# Designing a nanobody against an alanine racemase domain protein

The target is the alanine racemase N-terminal domain-containing protein of Limosilactobacillus reuteri.

Target sequence: MDKKHGELPADINWYMIGHLQRNKVKYIANYVTMIQSVDSLKLMNTIEKEGKKHDRIIPILIEVNVGEEESKFGVKPTLQDCMELAEASLQLPHVKLRGLMTSAPYYDDPEKTRPIFRRLRELRDKMNKQNDQLKLDVLSMGMTHDYEIAVEEGSTCVRVGTAIFCPRDYSNRQY

Starting nanobody, numbered sequentially along the chain: DVQLQASGGGSVQAGGSLRLSCVASQNLDSINFLGWYRQVPGSQRERVALIFVGLAGYAGSVEGRFTISRDNAKNSIYLQMNNLKPEDSAVYYCRAFKQPEYWGQGTQVTVSS

In silico complex, binder last:
């Protein structure tokens, strides 16, 4: 459970960051603030189906395996693979792609994560340049050991301890 | 654009305290990450403290001695520096993490033995 201590449910933002199985989308679709772990068209289509059922546009992030190591989840960190999923999202009226997410490997020297975070930011920027309808504005990157570096490289959402620190209402802030 | 005005530096003996202030020209409510950095001539700026919505992080060399805080009503961030050491002597800069990034003009802290 990823929440602040003792917060009331009505003013808590719920982010789904971990791997999300398609058959579990129905349990969170009515209230989830953003699903950050989307790495397949099948999952995206399931989110669309549940969004339609609940009359919601569900914000999502594409998870990208920038480290190319043992994280095993996420699309390949190529413009082609990310654009394929991103452009599919534009055809889905109950899904809104807001940006990208990655998890860096753990390093004893957290400065080694800087190139990974920079690469995710640059990938987001290339995607926006290739298709100006995307307007991706979210970079979810940085965890307890490396979030300061992620912030310096342009992170907009970090995950420290058991808490997630993002702008409060990503679903409603488009200016 | 956000303009940041840093103040509160000065000379102090080792063991002393100073409080740095950084006042923004516009409302800080929409700025999620803020920080203090410091620089000794000839070196790169180094992160001293970072604050984001309920989260504060510190460089190891200052943890337990420095406290970062924000007062949105005054459009300000602060750095309370206690038990100062000569190695804390530097120009201190406040920073807002917004595109484009914004820096204060710096305030000199000098700690003498």

Every structure and binding effect here is a computed prediction, since none of these binders has been made or tested.

## Round 1: F33Y, F52L, L55I

The binder's Phe33, in CDR1, touches target Val151. In CDR2, Phe52 meets target Val158, and Leu55 lies against target Tyr147, Val160 and Phe165. What do three conservative changes do?

Result: The design ranks lower than the reference, here the starting nanobody. The binder repositions, and Tyr33 hydrogen-bonds to the backbone of target Thr156 and Cys157. Leu52 meets only Tyr147 and Ile55 only Val160, so lost hydrophobic contact may outweigh the new bonds.

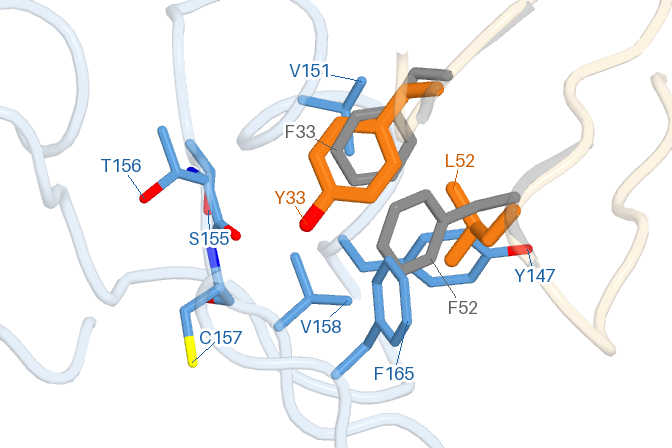
F33Y and F52L near target Val151, Thr156 and Val158, with old side chains gray, new ones orange and target residues blue. Dashes in these pictures mark polar contacts in a single prediction; a bond that most other predictions lack is treated as absent in the text.

## Round 2: F52V, L55V

Can two valines cover the target patch of Tyr147, Val158, Val160 and Phe165 as Phe52 and Leu55 do?

Result: A much weaker binder is expected, and no reliable pose emerges. Valine is hydrophobic but probably too short to reach.

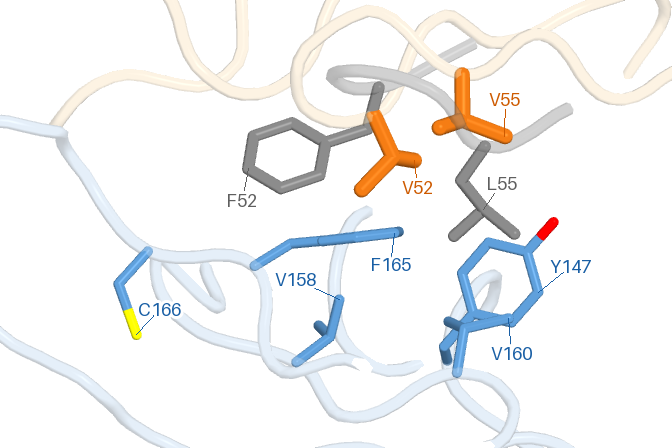
F52V and L55V with target Tyr147, Val158, Val160 and Phe165.

## Round 3: V53F, L55W

Val53 in CDR2 shares target Phe165 with Leu55. What if both become aromatic?

Result: This version ranks lower. Phe53 spans target Phe165, Cys166 and Pro167, and Phe52 picks up Tyr147 and Val160, but Trp55 retains only Phe165. Its broad ring may fit poorly where leucine sat.

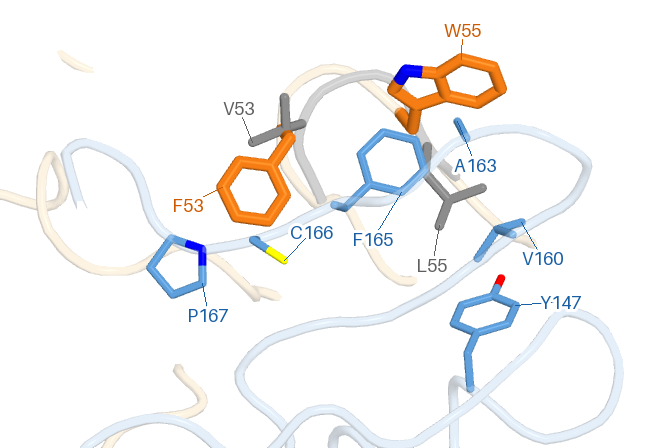
L55W and V53F with target Tyr147, Val160, Phe165 and Pro167.

## Round 4: V53P, G57D, F97M

Val53 contacts target Phe165, Gly57 in CDR2 grazes target Tyr147, and Phe97 in CDR3 grazes target Glu152. How do proline, aspartate and methionine fare?

Result: The design ranks far lower and cannot be placed with confidence. Proline may distort CDR2, or Asp57 may repel target Glu148.

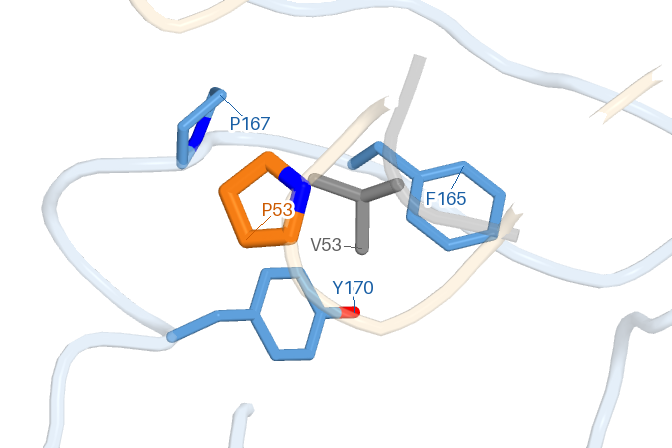
V53P with target Phe165, Pro167 and Tyr170.

## Round 5: I31F, G54E, G57S

Ile31 in CDR1 and Gly54 in CDR2 make no lasting target contact, and Gly57 only skims target Tyr147. What comes of larger residues at all three?

Result: A stronger binder is expected, and it becomes the reference with all three changes. Phe31 stays out of contact, Glu54 rests on target Phe165, and Ser57 touches target Tyr147 and Glu148, hydrogen-bonding to the latter. The added CDR2 contacts plausibly help, though no change is tried alone.

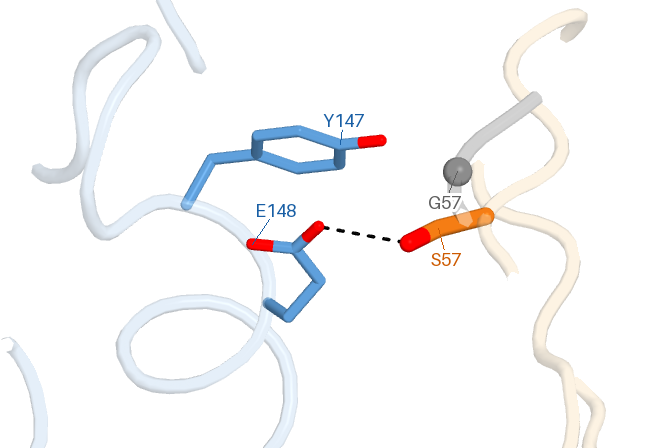
G57S with target Tyr147 and Glu148.

## Round 6: F52L, L55S, F97R

Phe52 now covers target Val151, Thr156, Val158 and Phe165. Leu55 keeps its three partners, and Phe97 touches target Gly154. Can leucine, serine and arginine stand in?

Result: The ranking falls far below the reference, with no dependable pose. Shrinking two hydrophobic side chains and making one polar probably strips the core of the interface.

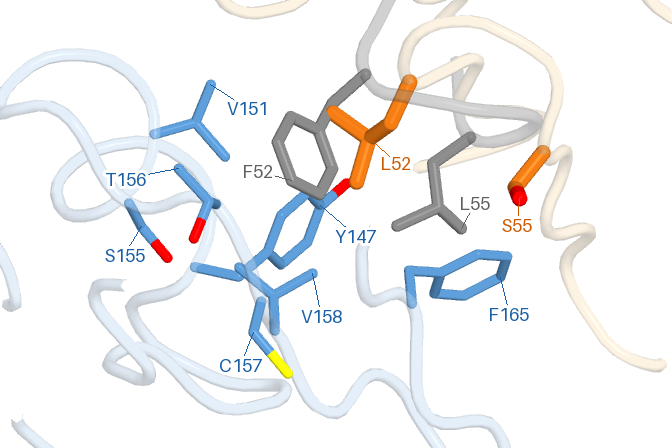
F52L and L55S with target Tyr147, Val151, Val158 and Phe165.

## Round 7: N32W, F97V

Asn32 in CDR1 brushes target Ser155 and Thr156, while Phe97 meets target Gly154. What happens when bulk moves from CDR3 to CDR1?

Result: The variant is expected to be a weaker binder. It settles differently, with Trp32 against target Thr156 and Pro167 and Val97 out of steady contact. The new ring may not make up for the lost one.

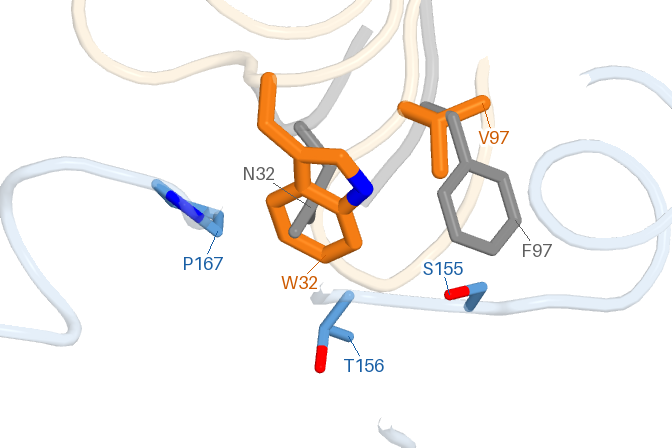
N32W and F97V with target Ser155, Thr156 and Pro167, the old binder overlaid on the new pose.

## Round 8: F33Y, F52W, Q99E

Phe33 touches target Val151 and Glu152, and Phe52 covers its hydrophobic patch. Gln99 in CDR3 skims target Arg121, Arg124 and Asp125. What do larger aromatics and a negative charge bring?

Result: The design ranks far lower. Tyr33 keeps both partners, Trp52 adds target Cys157 and Pro167, and Glu99 forms a salt bridge with Arg124 but sits near the like-charged Asp125. Repulsion or crowding may contribute, but the contacts do not explain so large a drop.

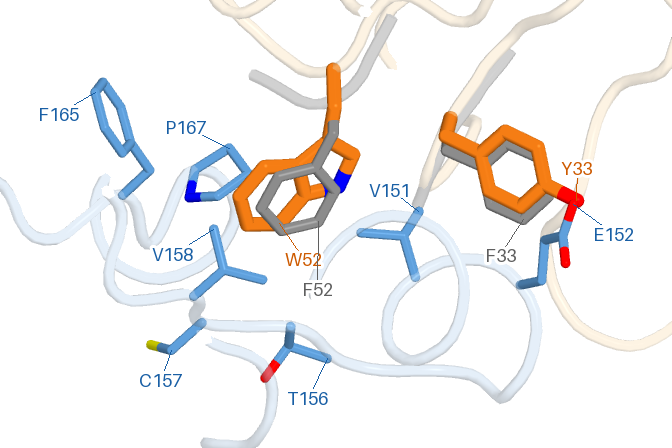
F52W and F33Y with target Val151, Glu152, Val158 and Phe165.

## Round 9: F33I, L55A

Phe33 lies on target Val151 and Glu152, and Leu55 on target Tyr147, Val160 and Phe165. Will smaller nonpolar residues serve?

Result: The prediction is for a much weaker binder, whose placement is uncertain. Alanine's single methyl group probably cannot bridge leucine's three partners.

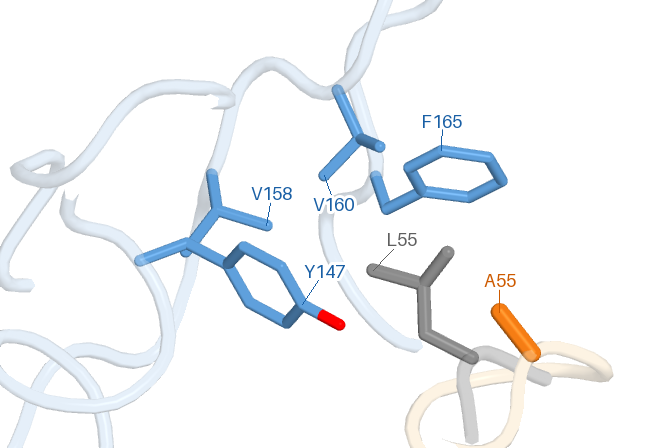
L55A with target Tyr147, Val160 and Phe165.

## Round 10: F33H, S57R

Phe33 borders target Val151 and Glu152, and Ser57 hydrogen-bonds to target Glu148. How do histidine and arginine behave beside these acids?

Result: This pair ranks far lower and yields no trustworthy pose. Arginine complements glutamate in charge, but may be too long for serine's place.

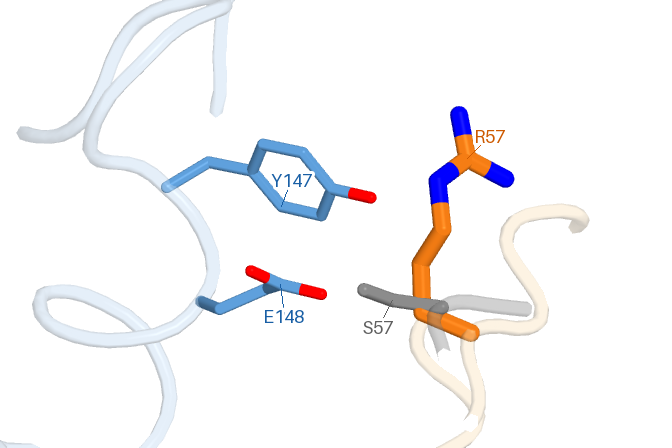
S57R with target Tyr147 and Glu148.

## Round 11: F52R, A56T

Phe52 lies across target Val151, Thr156, Val158 and Phe165, while Ala56 in CDR2 grazes target Tyr147. What if both turn polar?

Result: A far weaker binder is expected. Arg52 turns to target Cys166 and Pro167, hydrogen-bonding to the Cys166 backbone, and Thr56 still only grazes Tyr147. The binder's Glu54 and Phe97 lose contacts while Phe33 changes partners. A charge seems ill suited to the patch that Phe52 covered.

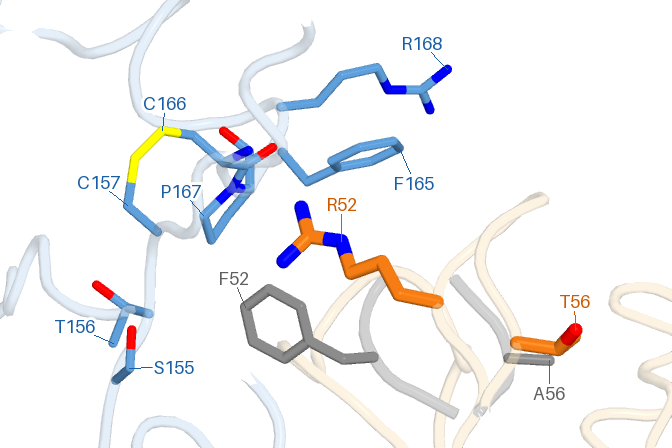
F52R and A56T with target Thr156, Phe165, Cys166 and Pro167.

## Round 12: L50D, R95K

Leu50 in CDR2 rests against target Glu148, and Arg95 in CDR3 lightly touches target Glu152. Do aspartate and lysine suit these spots?

Result: The design ranks far lower, and its pose is unresolved. Asp50 would put a negative charge against Glu148, a likely source of repulsion.

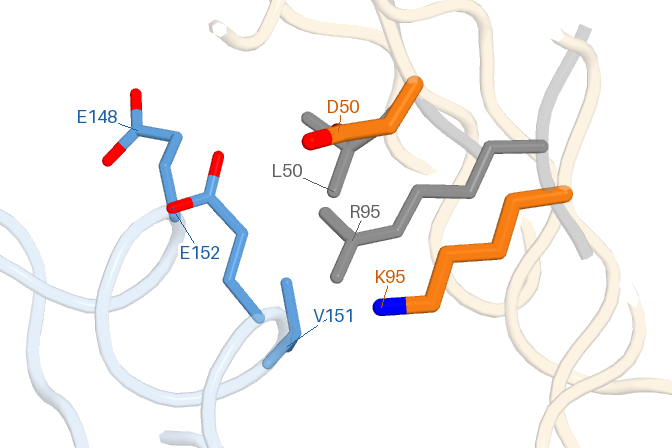
L50D and R95K with target Glu148, Val151 and Glu152.

## Round 13: V53F, E54W

Val53 now just brushes target Cys166 and Pro167, and Glu54 touches target Phe165. What do two rings do here?

Result: They rank lower than the reference. Both meet Phe165, and Phe53 also engages Cys166 and Pro167, but the binder moves. The extra bulk may push it from a better fit.

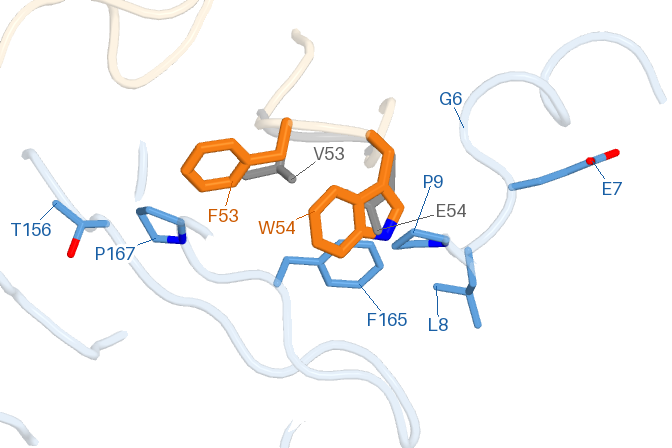
V53F and E54W with target Thr156, Phe165 and Pro167.

## Round 14: F52P, L55D, R95K

Phe52 and Leu55 flank target Phe165, and Arg95 grazes target Glu152. What follows from proline, aspartate and lysine?

Result: This is expected to be a much weaker binder. In an altered pose, Pro52 only skims Phe165, Asp55 only skims target Tyr147, and Lys95 has no stable partner. The loss of hydrophobic contact in CDR2 is the likeliest cause.

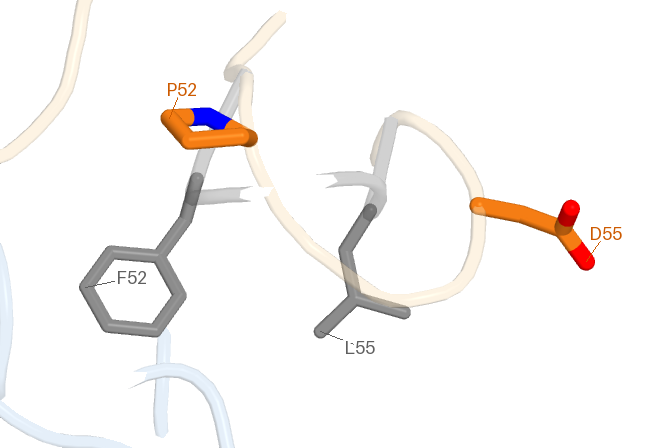
F52P and L55D, with the old binder overlaid on the new pose and no target residue near enough to draw.

## Round 15: F33A, V53A

Phe33 contacts target Val151 and Glu152, and Val53 brushes target Cys166 and Pro167. What happens when both shrink to alanine?

Result: The design ranks higher, and both changes pass into the new reference. Ala33 only grazes Val151, Ala53 settles on Pro167, and Phe97 moves from target Gly154 to Glu152. Phe52 now also reaches target Cys157 and Pro167. Smaller neighbors may let it seat more closely, though neither alanine can be credited alone.

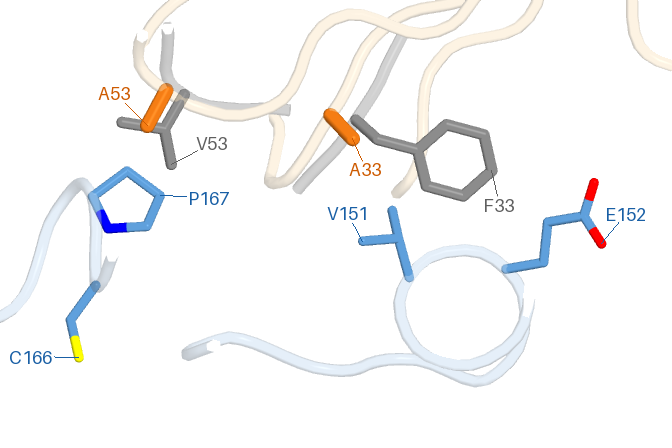
V53A and F33A with target Val151, Glu152, Cys166 and Pro167.

## Round 16: F31Y, F52S

Phe31 has no steady partner, whereas Phe52 spans a target surface from Val151 to Pro167. How do tyrosine and serine compare?

Result: The ranking drops steeply. The binder shifts, Tyr31 remains unengaged, and Ser52 merely brushes target Val151, Val158 and Phe165. New hydrogen bonds, from Asn32 to the target Thr156 backbone and Ser57 to target Tyr147, apparently cannot replace the ring.

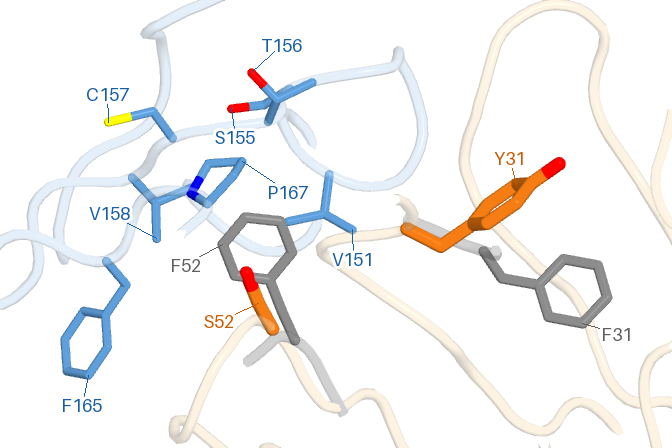
F52S and F31Y with target Val151, Val158, Phe165 and Pro167.

## Round 17: L55I, F97K

Leu55 contacts target Tyr147, Val160 and Phe165, and Phe97 rests on target Glu152. What do leucine's isomer and a positive charge offer?

Result: A far weaker binder is expected. Ile55 keeps all three partners, and Arg95 and Gln99 gain hydrogen bonds to the target. Lys97, however, leaves Glu152 and lies near target Arg121, so repulsion may be part of the cost.

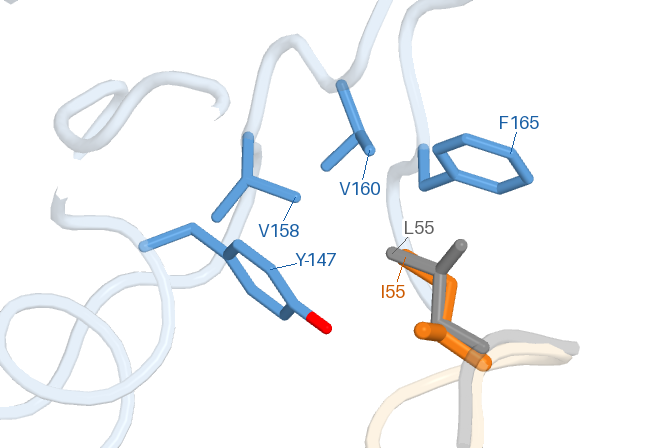
L55I with target Tyr147, Val160 and Phe165.

## Round 18: S30T, N32T, L55F

In CDR1, Ser30 grazes target Arg168, and Asn32 skims that residue and the target's Gly154 to Thr156 loop. Leu55 holds its usual three partners. How do two threonines and a phenylalanine fare?

Result: The design ranks lower. Both threonines make only glancing contact, and Phe55 keeps leucine's partners, so the contacts offer no clear explanation.

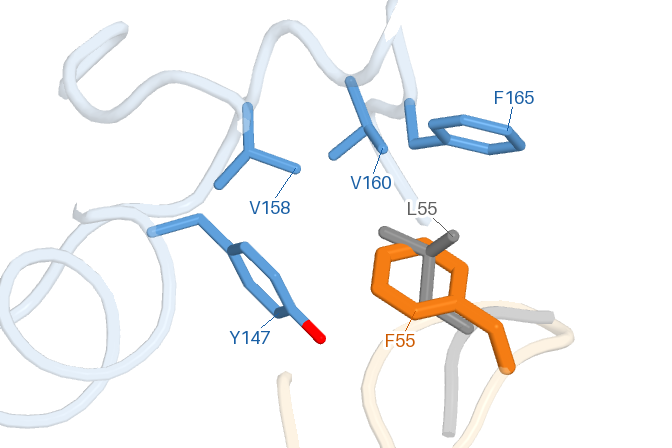
L55F with target Tyr147, Val160 and Phe165.

## What this target wants from a binder

The best design is that of round 15, carrying I31F, F33A, V53A, G54E and G57S. It ranks higher than the starting nanobody, and its interface is predicted with confidence.

Final sequence: DVQLQASGGGSVQAGGSLRLSCVASQNLDSFNALGWYRQVPGSQRERVALIFAELASYAGSVEGRFTISRDNAKNSIYLQMNNLKPEDSAVYYCRAFKQPEYWGQGTQVTVSS

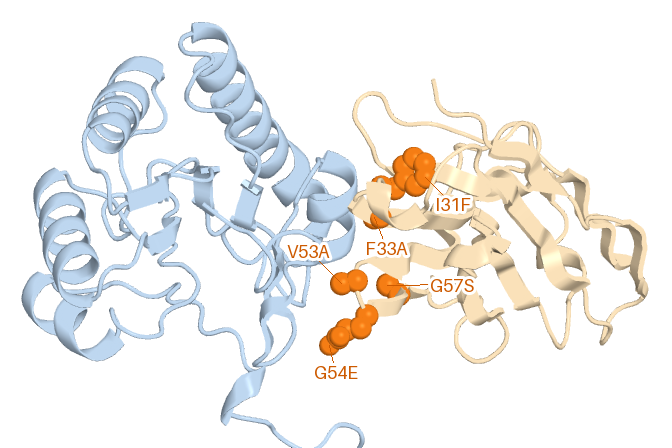
The final complex, with the target pale blue, the binder pale orange and side chains that differ from the start as orange spheres.

The predictions favor a hydrophobic center in CDR2, with Phe52 across target Val151, Val158 and Phe165, and Leu55 against target Tyr147, Val160 and Phe165. Every design replacing either ranks lower, though always alongside other changes. Around this center they favor small residues at binder positions 33 and 53, with Glu54 against target Phe165.

Along the target's acidic helix, the favored design has Leu50 on Glu148 and a small hydrogen-bond donor, Ser57, bonded to it. Target Glu152 meets the ring of Phe97, a hydrogen bond from framework Tyr37 and a salt bridge from framework Arg47, although the last two residues are never varied.

The predictions disfavor designs with short or polar residues at binder positions 52 and 55, added bulk at 53, or charges at 50, 57 and 97. Extra hydrogen bonds do not appear to repay the loss of the hydrophobic center.